The binder covers a patch of helix, strand and loop on N-acetylmuramic acid 6-phosphate etherase from Mycoplasmopsis felis, where lysines and aliphatic side chains lie beside a run of acidic residues. The binder is an antibody Fv, numbered sequentially along each chain. Every structure and binding outcome here is computed, and none is measured.

Target: MQNKKLDTLSDSELINIFDHSLIDVDIAYKNMSNEIINVVNKCVDLIKKGGRIFYVGAGSSGRIGMVDALDILPTFGEDNWFKYSMAGGDQAILKSLEGYEDNFDLGIFDAQNNNINENDLIIGLSASGNTKYVNGFFVYAKQKNAKTALLTNQTDGICFENTDIILYGNTGSEIIDGSTRLKAGTLQKIVLNTISSMTAIKI

Starting design: VH: QVQLVQSGAEVKKPGSSVKVSCKASGGTFDDYAYIWVRQAPGQGLEWMGRINPDFDDTNYAQKFQGRVTITADKSTTTAYMELSSLRSEDTAVYYCARPLSWSPPGYLQDWGQGTLVTVSS VL: DIQMTQSPSTLSASVGDRVTITCRASQSTSDRLAWYQQKPGKAPKLLIYKISTLQSGVPSRFSGSGSGTEFTLTISSLQPDDFATYYCQQDILNLYTFGQGTKLEIK

Modelled complex:
């Protein structure tokens, strides 16, 4: 329904719609403050014990996780604290590869190949809460007694079954229906930046 | 076996606070959330709040927000519920219970024996 | 935020009867619905979780069903030990809600 009406708007009206969407992101972010702090404290504890933090996602979420994990070295001089795992690997970073987000077994396989263990925290990125790749990674992680956090815009989904702590952000409907790279992706970026930056500051 | 053992009954005056303890044994303390539920005489079950000790992650029922504080001490494997500004309406049996800290959430397999808190002038 | 409403509030039945207790949620929930039995002076006991999965040690005469906003606990042949108060419970985002209870009394 939103998409059918957007093409009748002026350029100024469209800019105002995108501008006001930032308010939804800001509200969602502020409502997560306690959960973000709790995740940061866990990150600090695990890193001090020699553990690792993994961002796990597919598509845009996977790219957002990758960028944050890789930026820790140039910002804070450390390259072992934050890792990423993306459906379809490095090739999916450079190209939009379809079908990998629905591959549950690939999630298990990637978790196994990263030697996920009880000293790791997995931060899964799934706006829908239903990304099968993320859930596969979570299933293996829980079998290895790793901890799991889910960053999501929904109140339920298959990933919730294997989640220790929920980072829930209600950004409402996307400006373009189904385009989670907009508000949901913006929330993901600022939440991950906060987690990694606060973790580094507190170490 | 898993056991949740709560502190003994208490009699309190209006305006004071009460802190009920819940000592857990069996399983790993951090694998569970700790839920507080109360039951006034002749009334139903009323959820008060929850803590996941592993993340120090808390959630409170709206009715108790601002009056209840739930904490956990990993070194003693004990969860606590403190209720402040007590009123006669807070007279109830207070239970702790524990689900897994992760999914499937929401089912309460293990329950403490209950702690009667009486608020009277 | 979600409210759970049970019906009936009180139910009288005889040993051997089939009884049904209904729980209605104010909004649609997932499969995170549980049923508890409580006897006077005792802590509640988990009977059923995930709508229909029996907890270990619960007699097979207990069953659960439902979806969306309406859920049902059924006791197929009531036994003397089944006279108690029954509660439904659900959670969303770690926020828990109980129904007000159904007292099952001997007729």
């Amino acid at each position: 329904m939103q998409n059918k009406k957007l093409d009748t708007l002026s350029d100024s009206e469209l800019i105002n719609i995108f501008d006001h969407s930032l308010i939804d992101v800001d509200i969602a972010y502020k409502n997560m403050s306690n959960e973000i702090i709790n995740v940061v404290n866990k990150c600090v504890d695990l890193i001090k014990k020699g553990g690792r933090i993994f961002y796990v996602g597919a598509g845009s979420s996977g790219r957002i996780g990758m960028v944050d994990a890789l930026d820790i070295l140039p910002t804070f001089g450390e390259d072992n604290w934050f890792k990423y795992s993306m459906a379809g690997g490095d090739q999916a970073i450079l190209k939009s590869l379809e079908g990998y987000e629905d591959n549950f077994d690939l999630g298990i396989f990637d978790a196994q190949n990263n030697n996920i263990n009880e000293n790791d925290l997995i931060i899964g990125l799934s706006a829908s809460g239903n990304t099968k790749y993320v859930n596969g990674f979570f299933v293996y992680a829980k079998q290895k007694n790793a901890k799991t956090a889910l960053l999501t815009n929904q109140t339920d989904g298959i990933c919730f079954e294997n989640t220790d702590i929920i980072l829930y952000g209600n950004t409402g409907s996307e400006i373009i229906d189904g385009s989670t790279r907009l508000k949901a992706g913006t929330l993901q970026k600022i939440v991950l930046n906060t987690i990694s930056s606060m973790t580094a500051i507190k170490i | 076996q898993v056991q949740l053992v709560q502190s003994g009954a208490e009699v309190k005056k209006p305006g004071s606070s009460v802190k009920v303890s819940c000592k857990a044994s069996g399983g790993t303390f951090d694998d569970y959330a700790y839920i507080w539920v109360r039951q006034a005489p002749g009334q139903g079950l009323e959820w008060m709040g929850r803590i996941n000790p592993d993340f120090d992650d808390t959630n409170y029922a709206q009715k108790f927000q601002g009056r209840v504080t739930i904490t956990a001490d990993k070194s003693t494997t004990t969860a606590y519920m403190e209720l402040s500004s007590l009123r006669s309406e807070d007279t109830a049996v207070y239970y702790c219970a524990r689900p897994l800290s992760w999914s499937p959430p929401g089912y309460l397999q293990d329950w403490g024996q209950g702690t009667l808190v009486t608020v009277s002038s | 935020d979600i409210q759970m409403t049970q019906s009936p509030s009180t139910l009288s039945a005889s040993v051997g009867d089939r009884v049904t207790i209904t729980c209605r949620a104010s909004q649609s929930t997932s499969d995170r619905l549980a049923w508890y039995q409580q006897k006077p002076g005792k802590a509640p006991k988990l009977l059923i979780y995930k709508i229909s999965t029996l907890q270990s040690g619960v007699p097979s005469r207990f069953s659960g069903s439902g979806s969306g906003t309406e859920f049902t606990l059924t006791i197929s042949s009531l036994q003397p030990d089944d006279f108690a108060t029954y509660y439904c419970q659900q959670d969303i985002l770690n926020l828990y809600t109980f129904g007000q209870g159904t007292k099952l009394e001997i007729k």

Binder residues are marked VH or VL, and unmarked residues belong to the target. At the start, VH Phe55 in CDR-H2 rests against Asn38, Val39, Lys42, Leu121, Lys147 and Ile165, while VH Asp54 pairs with both lysines. CDR-H3 reaches Lys142 and Glu161, and the light chain covers the area around Thr155 and Asp156.

Applied to this design, VH Ser101Thr is predicted to be detrimental to binding. This CDR-H3 serine has no stable contact with the target, yet the variant cannot be placed with confidence. The contacts do not explain why.

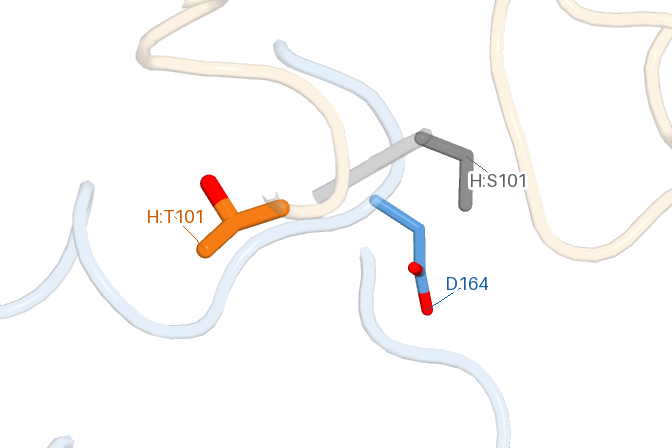
VH Ser101Thr overlaid on the earlier pose near Asp164, with the old side chain gray, the new one orange and target residues blue. Dashes in these pictures mark polar contacts in a single prediction; only those that persist from model to model count as bonds in the text.

VH Asp30Ile/VL Arg32Gly greatly weakens predicted affinity. In CDR-H1 and CDR-L1, the original residues only graze Lys147 and Asp156 respectively, and the variant has no reliable pose. Each mutation removes a charge complementary to the nearby target residue, which may matter, but their effects cannot be separated.

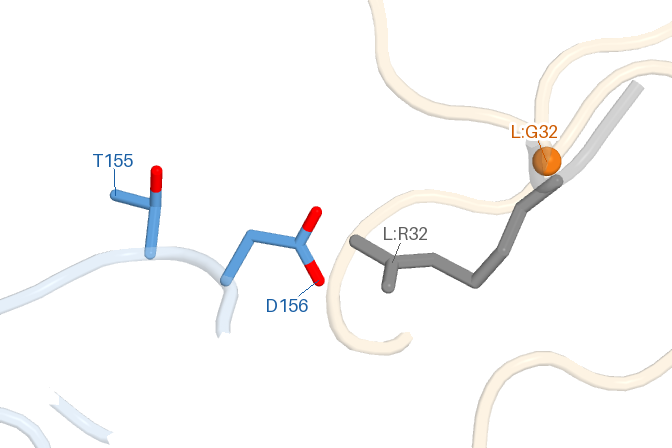
VL Arg32Gly overlaid on the earlier pose near Thr155 and Asp156.

With VL Leu93Trp, modelled binding deteriorates sharply against the incumbent, still the starting design. The CDR-L3 leucine nestles against Thr155, Phe160, Ile166 and Tyr168. Tryptophan yields no dependable complex, perhaps because its rigid ring is too large for this mostly hydrophobic spot.

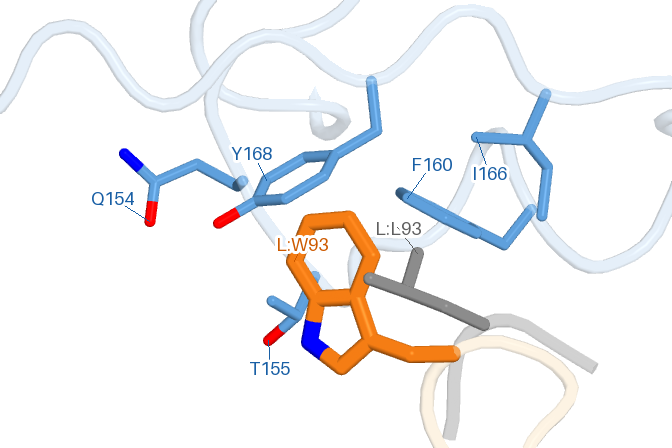
VL Leu93Trp overlaid on the earlier pose among Thr155, Phe160, Ile166 and Tyr168.

Following VH Phe55Glu/Asp57Thr, predicted binding is much reduced. The phenylalanine supplies broad nonpolar packing, while VH Asp57 touches Ile165 and sits near the like charge of Glu35. The variant's placement is uncertain. Replacing a well-packed ring with a carboxylate is a plausible cause, though neither mutation is tested alone.

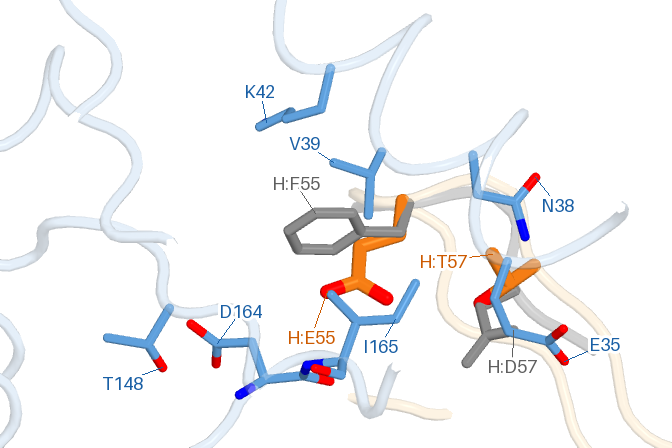
VH Phe55Glu/Asp57Thr overlaid on the earlier pose near Glu35, Asn38, Lys42 and Ile165.

In simulations, the VL Leu93Thr variant is predicted to bind far less favorably than the incumbent. No trustworthy pose emerges, and the shorter, more polar threonine probably cannot reproduce leucine's packing around Phe160 and Ile166. Taken with the tryptophan result, this suggests that the site selects for shape as well as hydrophobicity.

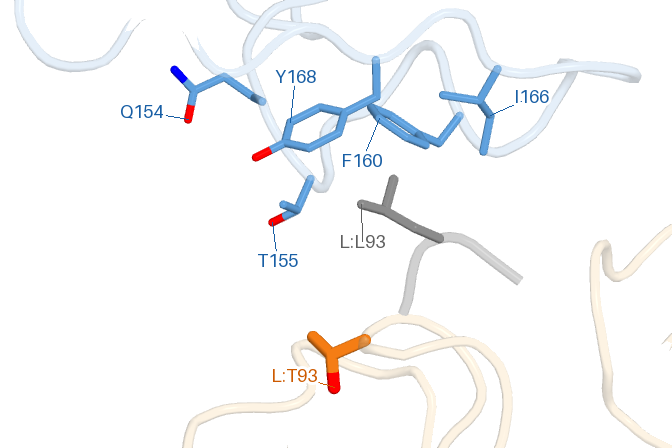
VL Leu93Thr overlaid on the earlier pose among Thr155, Phe160, Ile166 and Tyr168.

VH Asp57Ser/Pro104Asn is predicted to be strongly detrimental. Serine removes the negative charge near Glu35 but offers less surface to Ile165, and asparagine replaces a CDR-H3 proline that only brushes Glu161. With no reliable model of the complex, either change could be responsible.

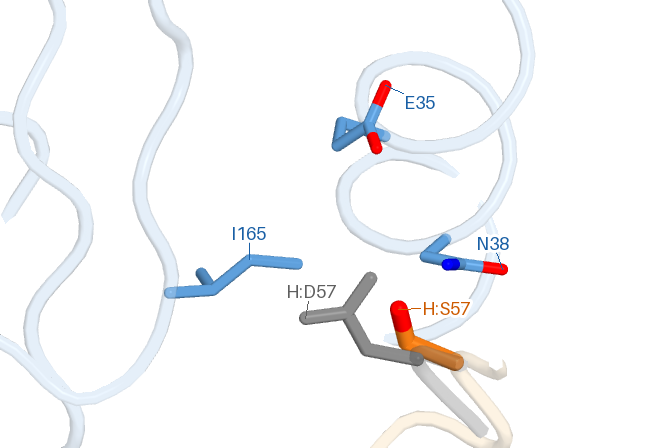
VH Asp57Ser overlaid on the earlier pose beside Glu35, Asn38 and Ile165.

VH Ser101Leu weakens computed affinity severely and leaves the pose unresolved. There is no steady serine contact to lose. Since threonine also fares badly, the loop may have little room for a larger side chain here.

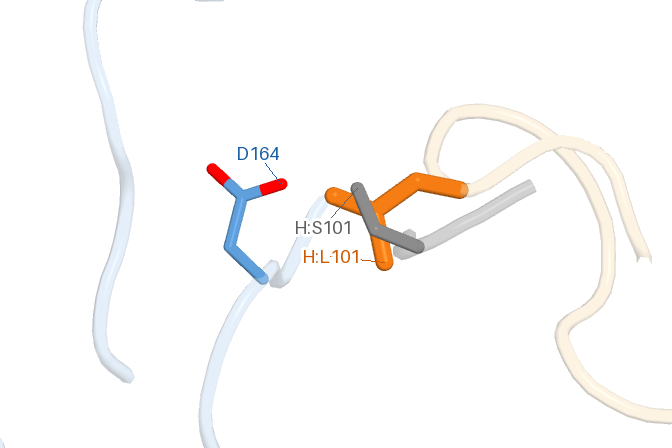
VH Ser101Leu overlaid on the earlier pose near Asp164.

With VH Trp102Glu, predicted binding falls far below the incumbent's. The CDR-H3 tryptophan lies against Lys142, and although glutamate could in principle pair with that lysine, no convincing complex forms. The mutation gives up a broad ring and brings negative charge toward Glu161 and Asp164, both likely costs.

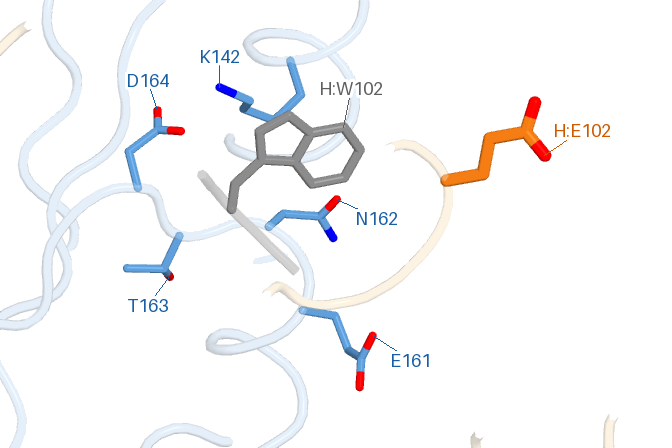
VH Trp102Glu overlaid on the earlier pose near Lys142, Glu161 and Asp164.

Following VL Arg32Asn, modelled binding is greatly reduced. The arginine makes only glancing contact with Asp156, yet the variant has no well-defined pose. Both replacements tried here are shorter and uncharged, so a long cationic side chain may help against this acidic loop.

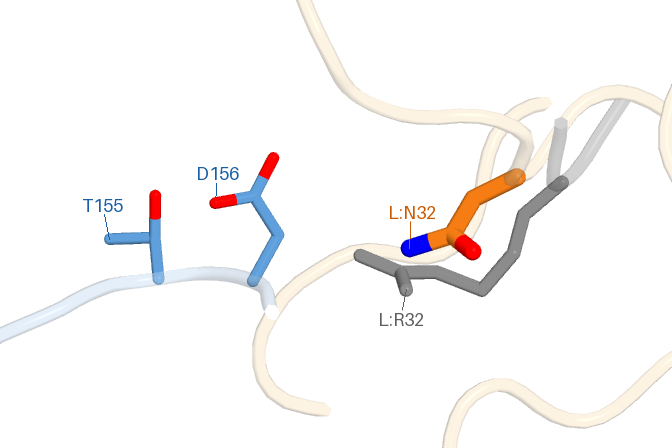
VL Arg32Asn near Thr155 and Asp156.

In simulations, the VH Asp56His/Pro104Gly variant is predicted to bind more favorably, and it becomes the incumbent. Histidine grazes Asn38 as the aspartate did, while the light contact at VH position 104 moves from Glu161 to Thr163. VH Phe55 loses its packing against Val39. These contacts do not account for the gain. Glycine may let CDR-H3 settle differently, but its contribution is not isolated.

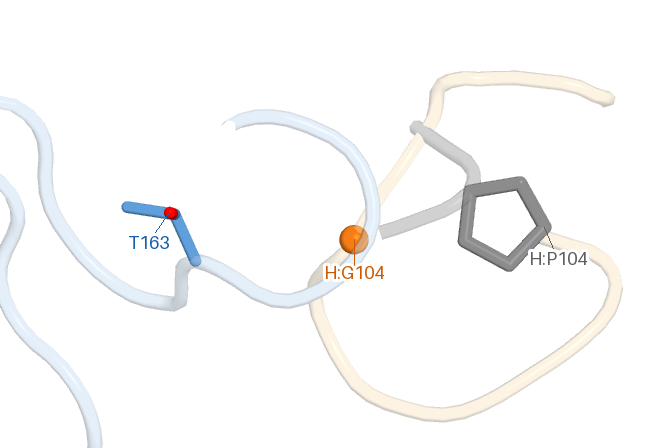
VH Pro104Gly near Thr163, with the previous binder overlaid on the new pose.

Applied to this new incumbent, VH Pro105Arg is predicted to be highly beneficial, and it is carried forward. Proline merely packs against Glu161, whereas arginine forms salt bridges with both Asp156 and Glu161. VL Arg32 also gains a salt bridge to Asp156, and VH Asp54 a backbone hydrogen bond with Lys42. Meanwhile, VH Asp31 loses a salt bridge to Lys147 and VH Trp102 its packing on Lys142. Matching the acidic patch with positive charge appears to outweigh those losses.

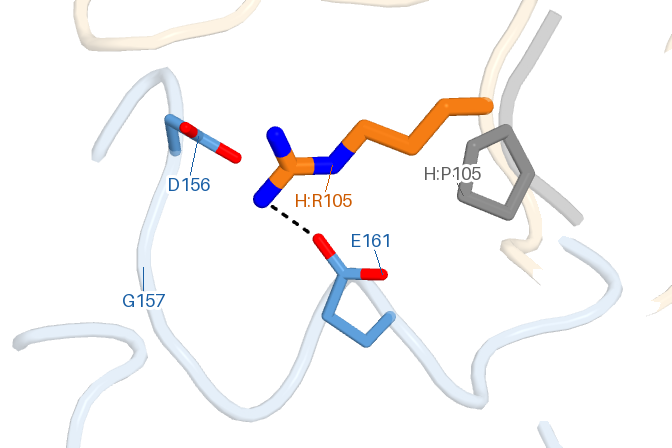
VH Pro105Arg beside Asp156, Gly157 and Glu161.

VH Arg105Leu/VL Ile92Phe greatly weakens predicted affinity. Leucine cannot keep the arginine's salt bridges, and phenylalanine adds bulk where the CDR-L3 isoleucine meets Thr155. The variant cannot be positioned reliably. Losing the charge is the likelier cause given the preceding result, though the ring may contribute.

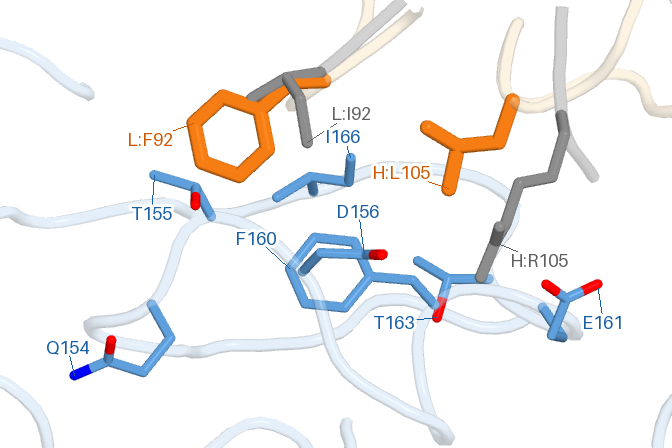
VH Arg105Leu/VL Ile92Phe overlaid on the earlier pose near Thr155, Asp156, Phe160 and Glu161.

With VH His56Asp/Asp57Asn, computed binding improves, and this variant becomes the incumbent. The restored aspartate makes a backbone hydrogen bond with Asn38, which histidine only skimmed. VH Asn57 also hydrogen bonds to Asn38, keeps the packing against Ile165 and removes the like charge near Glu35. VH Phe55 regains contact with Asn38, and VH Trp102 with Lys142. The amide plausibly relieves repulsion while preserving aspartate's shape, but the two mutations share the credit.

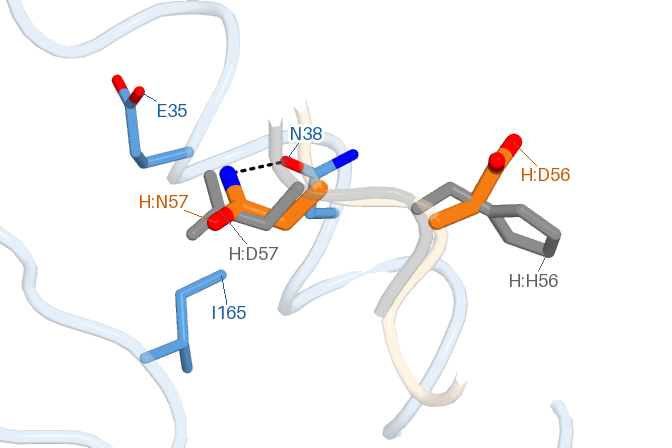
VH His56Asp/Asp57Asn beside Glu35, Asn38 and Ile165.

Following VH Ser101Thr/Leu108Arg, predicted binding is reduced. The serine, which by now lightly touches Thr163 and Asp164, gives way to a threonine with no steady contact, and neither residue at VH position 108 in CDR-H3 engages the target. Glu161 gains a hydrogen bond from VH Tyr107 and a salt bridge from VL Lys50, but loses its bridge to VH Arg105. The bond between VH Asp56 and Asn38 also disappears, as does VH Trp102's packing on Lys142. The outcome fits the earlier threonine result, although the new arginine may share responsibility.

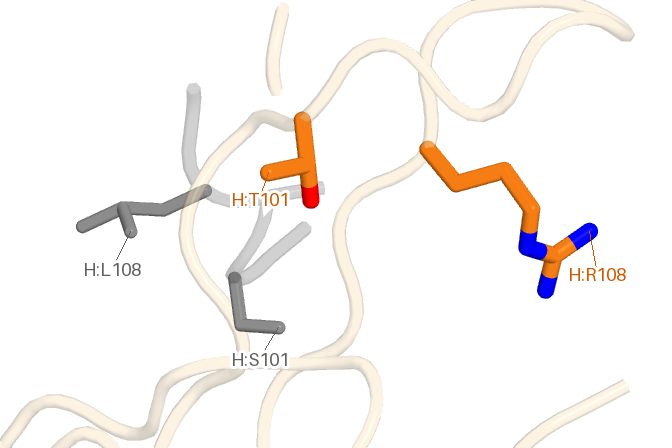
VH Ser101Thr/Leu108Arg with the previous binder overlaid on the new pose, and no target residue close enough to draw.

The best design overall carries VH Asp57Asn/Pro104Gly/Pro105Arg, with VH Asp56 back as it began. Its interface is modelled with confidence, and it is predicted to bind far better than the starting design.

Final design: VH: QVQLVQSGAEVKKPGSSVKVSCKASGGTFDDYAYIWVRQAPGQGLEWMGRINPDFDNTNYAQKFQGRVTITADKSTTTAYMELSSLRSEDTAVYYCARPLSWSGRGYLQDWGQGTLVTVSS VL: DIQMTQSPSTLSASVGDRVTITCRASQSTSDRLAWYQQKPGKAPKLLIYKISTLQSGVPSRFSGSGSGTEFTLTISSLQPDDFATYYCQQDILNLYTFGQGTKLEIK

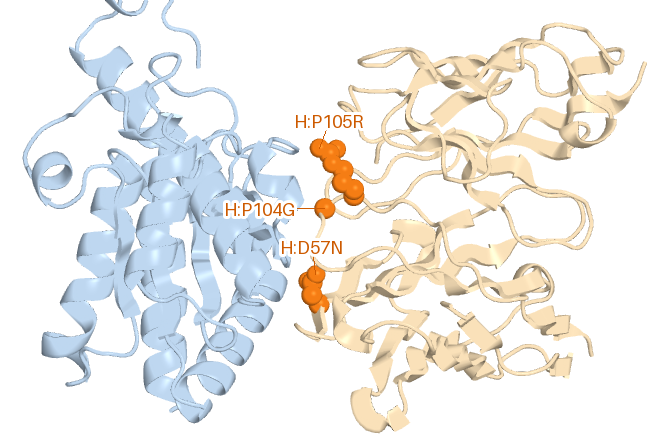
The whole final complex, with the target pale blue, the binder pale orange and side chains that differ from the start as orange spheres.

For this target, the predictions favor long, positively charged side chains facing Asp156 and Glu161, supplied by VH Arg105 and VL Arg32. They also favor well-fitted nonpolar packing: VH Phe55 against Leu121, Ile165 and the neighboring lysines, VH Trp102 against Lys142, and VL Leu93 against Thr155 and Tyr168. VH Asp54 complements Lys42 and Lys147, while VH Asn52 hydrogen bonds to the backbone of Asp164. A neutral amide at VH 57 and glycine at VH 104 look suitable, though each is supported only in combination. The changes to avoid, on these predictions, are removing either arginine, replacing the aromatic anchors with acids, swapping VL Leu93 for something much bulkier or more polar, and enlarging VH Ser101.